# Reading a minibinder's interface with a cyanobacterial DNA methylase

The target is a protein from Cyanobacteriota annotated as a DNA methylase, and the sequence shown may be a single domain of it.

Target: MTPDRPRLRHLPGWVAGPEADRWLRRLLEEVTWKQEHITVYGRRHAMPRLTCWMADSGCGYRYSGLENRIEPWAPLVETIRRRVAATAGRSFNSLLLNLYRDGRDAMGWHADDEPELDAGAPIASLSLGASRTLRFRPRQRDAAPSEAMELGHGDLLFMDPPTQQHWQHGLPRRVKVTGPRVNLTFRVVTAGG

Starting binder, a helical minibinder of 63 residues: MKKVKFDLSEDEFAMAIEAYEELRKISKTKEELVKRVYFFLNFQGIDVDEKDTKEIVEELSKR

Folding the sequences together gives this model.
């Protein structure tokens, strides 16, 4: 049964502008950004974004497609992780960083529903930089209308269970956006599973 | 072009054409072709669903 709406908690401006500016600058400079490629029906294509994955030891061994590894937690990211955890009331052991260099970088419809993820835990999404639209649609396409929200500089969003089970989300192209956006998506990976 | 189906930027529509032309060479059915073109457009972050993609494929096949 599809819920009528995704279960979201949006905290706009959770990081004040000056600190969010400093975090954005440091992440752009300090993270080892990598552009992954996938093979789509026999041809290699670059993903339209840059990424970096950070996680606790052992949380990455189960992702066989993770080329070039899980990076250790950077000191700034540890600070951010602790603050996000305090707000969430629980810890997170995995982080995917996404850099959208401008509005031509994007992420299509998906759910964060890999079997390794704890389906009972929230996913926390921190946005820094240019504002972008996050879209939501039900997996069962006629069960409810799609929704959209603007995520701005310093915004924290929690996606609570069972959102990933019933809804997809995406960050569509927005070609008029010229500045970068860094997104930090904190997750809980279950040990062994 | 129908506004709703092709509310794509010029470069997005060019991507759709390229995907259609490449993927129709290796797809055995219209359903396979639609799914593959949809996967590619979605991978690029082009905001279409499967129904939109089917209409795009049908329109391109008339050329």
């Amino acid at each position: 049964m599809t819920p009528d709406r995704p279960r979201l908690r949006h905290l706009p401006g959770w990081v004040a502008g000056p600190e969010a500016d400093r975090w954005l600058r440091r992440l752009l400079e300090e993270v080892t950004w990598k552009q992954e490629h996938i093979t789509v029906y026999g041809r290699r294509h670059a993903m339209p974004r840059l990424t970096c994955w950070m996680a606790d030891s052992g949380c990455g061994y189960r992702y066989s497609g993770l080329e070039n590894r899980i990076e250790p937690w950077a000191p700034l990211v540890e600070t951010i992780r602790r603050r996000v955890a305090a707000t969430a009331g629980r810890s997170f052991n995995s982080l995917l960083l996404n850099l959208y260099r401008d509005g031509r970088d994007a992420m299509g419809w998906h759910a964060d529903d890999e079997p390794e993820l704890d389906a009972g835990a929230p996913i926390a999404s921190l946005s820094l930089g240019a504002s972008r639209t996050l879209r939501f649609r039900p997996r069962q396409r006629d069960a409810a209308p799609s929704e959209a929200m603007e995520l701005g500089h310093g915004d924290l969003l929690f996606m609570d269970p069972p959102t990933q089970q019933h809804w997809q989300h995406g960050l569509p192209r927005r070609v008029k956006v010229t500045g970068p956006r860094v997104n930090l998506t904190f997750r809980v990976v279950t040990a062994g599973g | 072009m129908k506004k709703v189906k092709f509310d794509l930027s010029e470069d997005e529509f060019a991507m759709a054409i390229e995907a259609y032309e490449e993927l129709r060479k290796i797809s055995k059915t219209k359903e396979e072709l639609v799914k593959r073109v949809y996967f590619f457009l979605n991978f690029q972050g082009i905001d279409v669903d499967e129904k939109d993609t089917k209409e795009i494929v049908e329109e391109l096949s008339k050329r």

The site spans strands and loops. On the target, Ile38, Val40, Tyr41, His45, Met47 and Pro48 form a largely nonpolar patch, Gly108 and Trp109 lie in another loop, and arginines such as Arg104, Arg137 and Arg173 supply positive charge. All structures and effects described here come from a prediction model, and no binding was measured.

Each variant is built on the best design so far and compared with it. Mutations are always in the binder.

## Helix 2 and the charged contacts

The first variant is I26M+N42S+Q44W. In helix 2, Asn42 rests against the target's Gly108 and Trp109 and hydrogen-bonds to the Trp109 backbone. Ile26 only grazes the target's Tyr41, and Gln44 its Pro48, Ala106 and Arg173. Computed binding drops sharply. Trp44 gains contact with His45 and Pro48 and Met26 changes little, but Ser42 loses the hydrogen bond and most of its packing. The shorter side chain at 42 is a plausible cause, though the mutations cannot be separated.

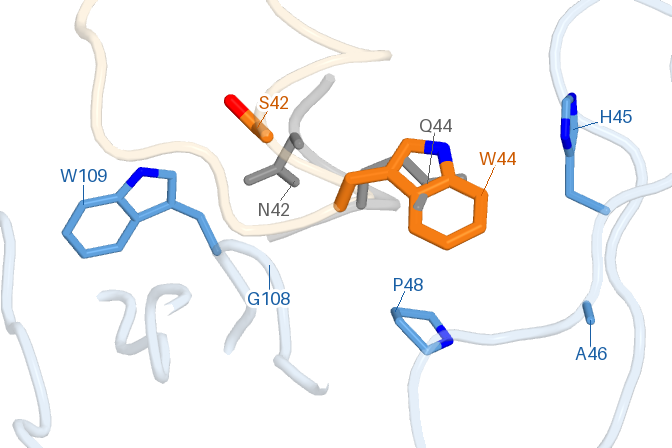
Q44W and N42S near the target's His45, Pro48, Gly108 and Trp109, with old side chains gray, new ones orange and target residues blue. Here and below, any dashes link polar atoms that lie close in one sampled model; only those that persist from model to model count as bonds in the text.

In E12K+Y38K+D49S, Glu12 starts out in a salt bridge with the target's Arg173, Tyr38 hydrogen-bonds to Arg137, and Asp49 lies at the fringe of Arg137 and Arg141. The modelled interface deteriorates severely, and the binder can no longer be placed reliably. Adding two lysines and removing two acids probably sets up repulsion from this arginine-rich surface.

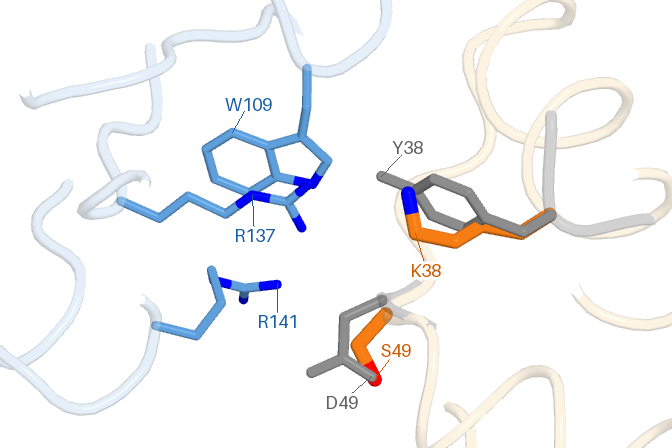
Y38K and D49S, overlaid on the earlier design's pose, with the target's Trp109, Arg137 and Arg141.

F40A removes a helix 2 ring that lies against the target's His45. The predicted loss is large, and no dependable binding arrangement emerges. Alanine's methyl group is likely too small to fill the space against the nonpolar patch.

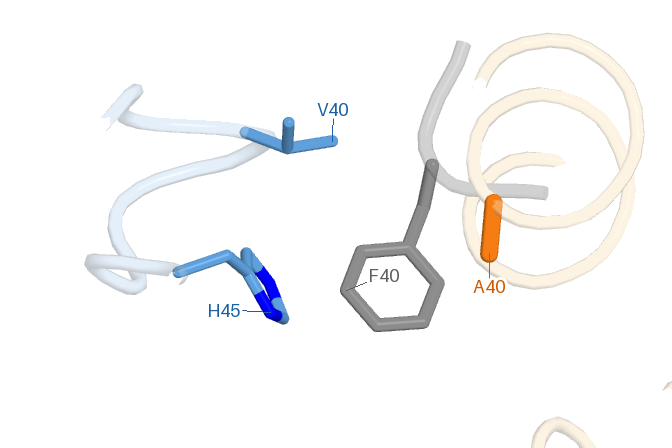
F40A beside the target's Val40 and His45.

Next comes D11E+Y38H+D49E, which alters Asp11, a salt-bridge partner of the target's Arg104 and Arg173, along with Tyr38 and Asp49 near Arg137. Computed binding stays about level. Glu11 keeps both bridges, His38 makes no steady contact, and Glu49 reaches Arg137 and Arg141, while the binder's Glu50 lets go of Arg141. Gains and losses may cancel, and the starting design remains the best so far.

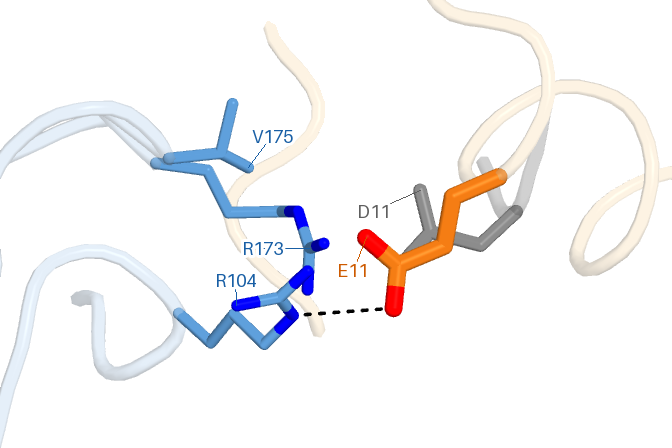
D11E with the target's Arg104, Arg173 and Val175.

## The end of helix 2 and the Arg173 contacts

M15N+N42A+F43I changes Met15, which brushes the target's Arg173, Asn42 at the Trp109 loop, and Phe43, which nestles among Ile38, His45, Met47 and Pro48. This variant is predicted to bind far more weakly, with its position on the target uncertain. Losing both a hydrogen-bonding amide and a broad ring could explain this, but no one mutation can be blamed.

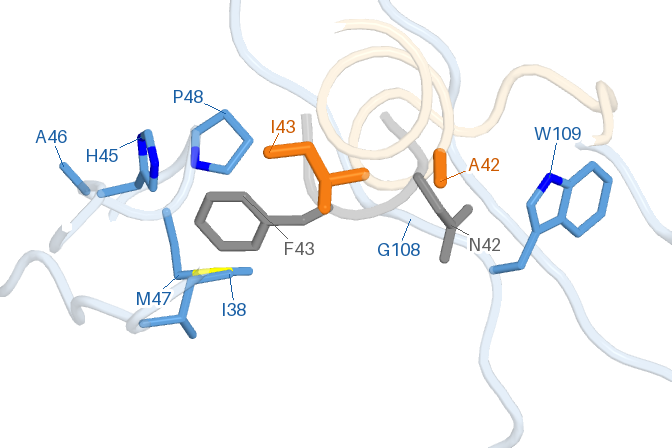
F43I and N42A among the target's Ile38, His45, Met47, Pro48, Gly108 and Trp109.

D11Y puts a neutral ring in place of the helix 1 acid that pairs with the target's Arg104 and Arg173. The modelled interaction gets much weaker. Tyr11 leans on Arg173 but cannot form salt bridges, and the binder's Glu50 also loses its bridge to Arg141. Since glutamate preserved the pairing at 11, negative charge appears to matter more than exact length.

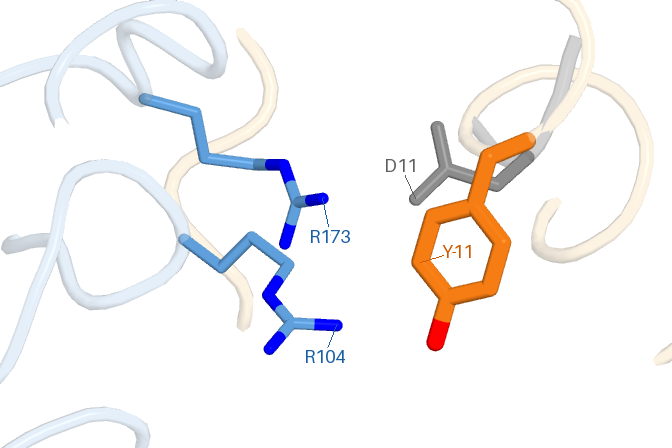
D11Y next to the target's Arg104 and Arg173.

Just past helix 2, Gly45 makes a backbone-to-backbone hydrogen bond with the target's Arg173. With G45S, computed binding goes down steeply, and the model cannot settle on a placement. Glycine fits tight spaces and adopts backbone angles that other residues resist, so even serine may crowd the target or strain this loop.

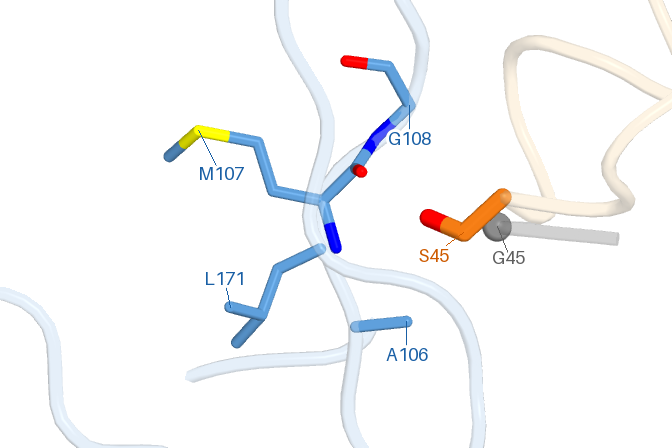
G45S near the target's Ala106, Met107, Gly108 and Leu171.

F43Q tests on its own the ring that sits among the target's Ile38, His45, Met47 and Pro48. The result is a predicted loss. Gln43 holds on to Ile38 alone, and the binder's Asp11 loses its bridge to Arg104. A flexible polar side chain presumably covers this patch less well than a flat hydrophobic one.

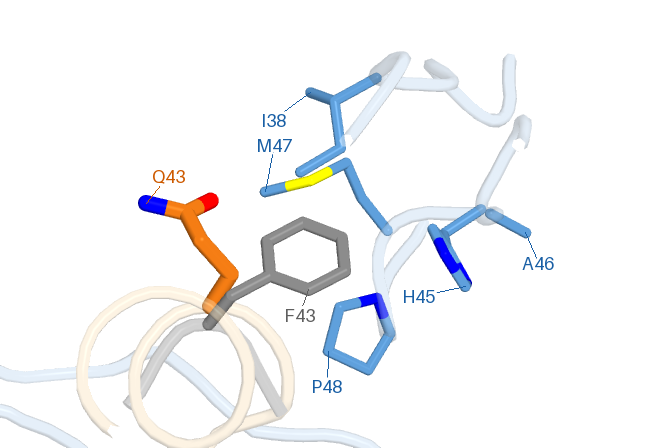
F43Q with the target's Ile38, His45, Ala46, Met47 and Pro48.

N42V replaces only the asparagine that contacts the target's Gly108 and bonds to the Trp109 backbone. The modelled interface deteriorates badly, leaving no trustworthy picture of the complex. Valine is close in size, but it branches near the backbone and has no polar group, so it probably matches neither the shape nor the chemistry of this loop.

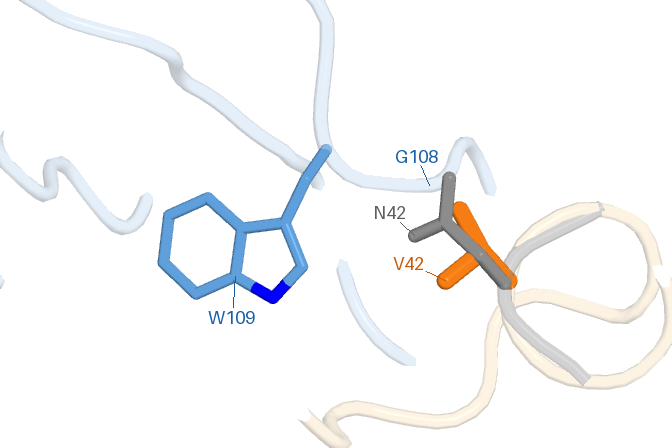
N42V, overlaid on the earlier design's pose, beside the target's Gly108 and Trp109.

## Around the target's Val40, Tyr41 and Arg43

L23P changes a helix 1 leucine that touches the target's Tyr41. Predicted binding is essentially unchanged. Pro23 still meets Tyr41, and the binder's Ile26 now rests against it too, which may compensate. Proline usually disrupts helices, so this tolerance should not be generalized. The mutation is not kept.

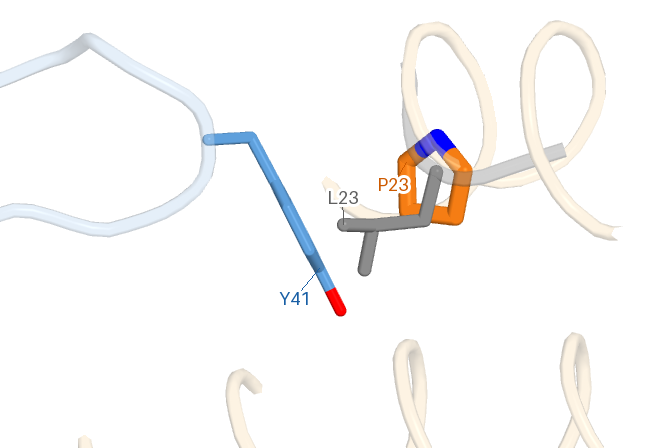
L23P beside the target's Tyr41.

F40I returns to the phenylalanine lying against the target's His45. Computed binding goes up. Ile40 keeps the His45 contact and adds one with the target's Val40. Taken with the alanine result, this suggests that the position needs hydrophobic bulk and that a branched shape fits better than a ring. F40I is carried forward as the best design so far.

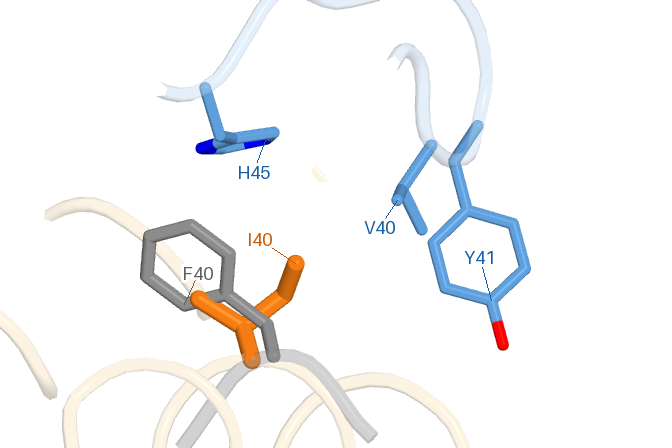
F40I with the target's Val40, Tyr41 and His45.

In helix 2, Arg36 lies along the target's Tyr41, and R36Y makes it aromatic. The variant is predicted to bind more weakly. Tyr36 still contacts Tyr41, and the binder's Ile26 joins in, so the contacts do not explain the loss.

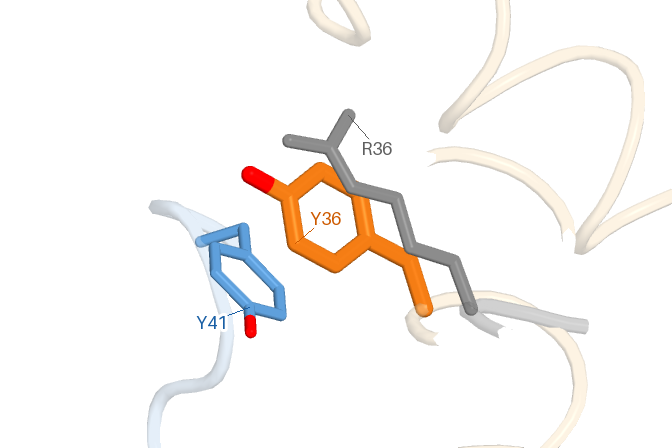
R36Y beside the target's Tyr41.

E22K reverses the charge of a helix 1 glutamate that forms a salt bridge with the target's Arg43. The modelled interaction holds roughly steady. Lys22 still lies against Arg43 despite their like charges. This bridge seems to contribute little, perhaps because water screens it. The best design so far keeps Glu22.

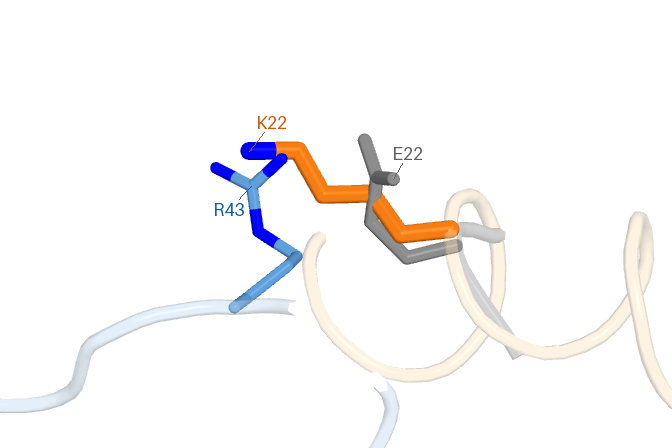
E22K next to the target's Arg43.

## Helix 2 and the loop that follows

N42W places the largest side chain where asparagine fits against the target's Gly108 and Trp109. A large predicted loss follows. Trp42 still touches Gly108 and hydrogen-bonds to the Trp109 backbone, but it no longer packs against Trp109, and the binder's Tyr38 loses its bond to Arg137. The hydrogen bond alone is evidently not enough, and asparagine's compact shape probably matters too.

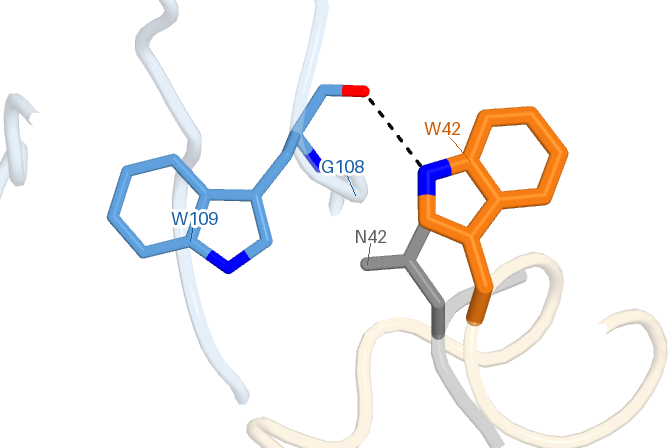
N42W with the target's Gly108 and Trp109.

I26M+R36F+D47T alters Ile26, which skims the target's Tyr41, Arg36, which lies along it, and Asp47, which forms a salt bridge with Arg135. There is no clear predicted gain or loss. Met26 now presses on Tyr41, Phe36 on Val40 and Tyr41, and Thr47 on Trp109 and Pro172. The binder's Glu32 and Val48 gain hydrogen bonds, while the Arg135 bridge and Gly45's bond to Arg173 disappear. The exchange seems roughly even, and these mutations are not kept.

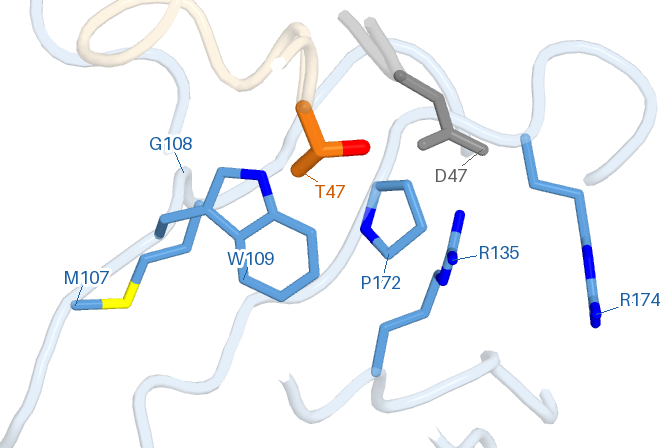
D47T among the target's Trp109, Arg135, Pro172 and Arg174.

In D11E+F39V+Q44Y, the starting points are Asp11, which in the best design so far bridges only to the target's Arg173, Phe39, which covers Val40 and Tyr41, and Gln44, which lightly touches Ala46, Pro48, Ala106 and Arg173. The modelled interface improves, and all three mutations are kept. Glu11 reaches both Arg104 and Arg173, Val39 retains only Tyr41, and Tyr44 lies against His45 and Pro48 while hydrogen-bonding to His45. The added contacts at 11 and 44 plausibly outweigh the smaller side chain at 39, but the credit cannot be divided.

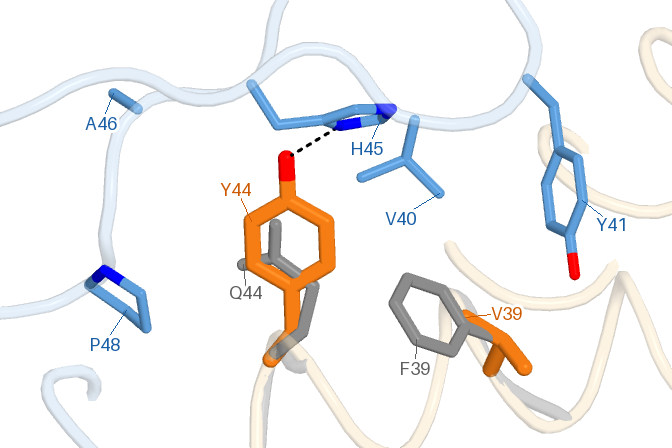
Q44Y and F39V with the target's Val40, Tyr41, His45, Ala46 and Pro48.

## The whole interface

The best design overall carries D11E+F39V+F40I+Q44Y. Its interface is modelled with confidence, and it is predicted to bind more tightly than the starting binder.

Final binder: MKKVKFDLSEEEFAMAIEAYEELRKISKTKEELVKRVYVILNFYGIDVDEKDTKEIVEELSKR

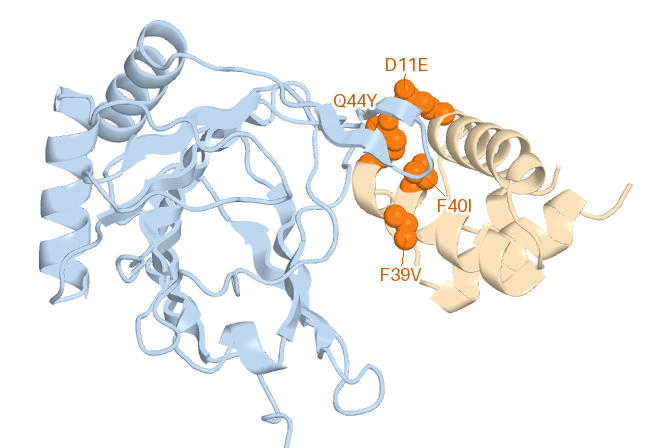
The final complex, with the target pale blue, the binder pale orange and side chains that differ from the start as orange spheres.

The predictions favor a binder whose helix 2 covers the target's nonpolar patch, with branched, hydrophobic Ile40 against Val40 and His45, and aromatic Phe43 among Ile38, Met47 and Pro48. They also favor compact, polar Asn42 at the Trp109 loop, glycine at 45, and an acid at 11 facing Arg104 and Arg173. Tyr44 and Val39 are supported only as part of a combination, while positions 22 and 23 tolerate the substitutions tried.

The changes to avoid, by the same predictions, are shrinking position 40, making 43 polar, replacing Asn42 or Gly45, and putting tyrosine at 11 or 36. Adding positive charge near Arg137 and Arg173 also looks unfavorable, although it was tested only in combination.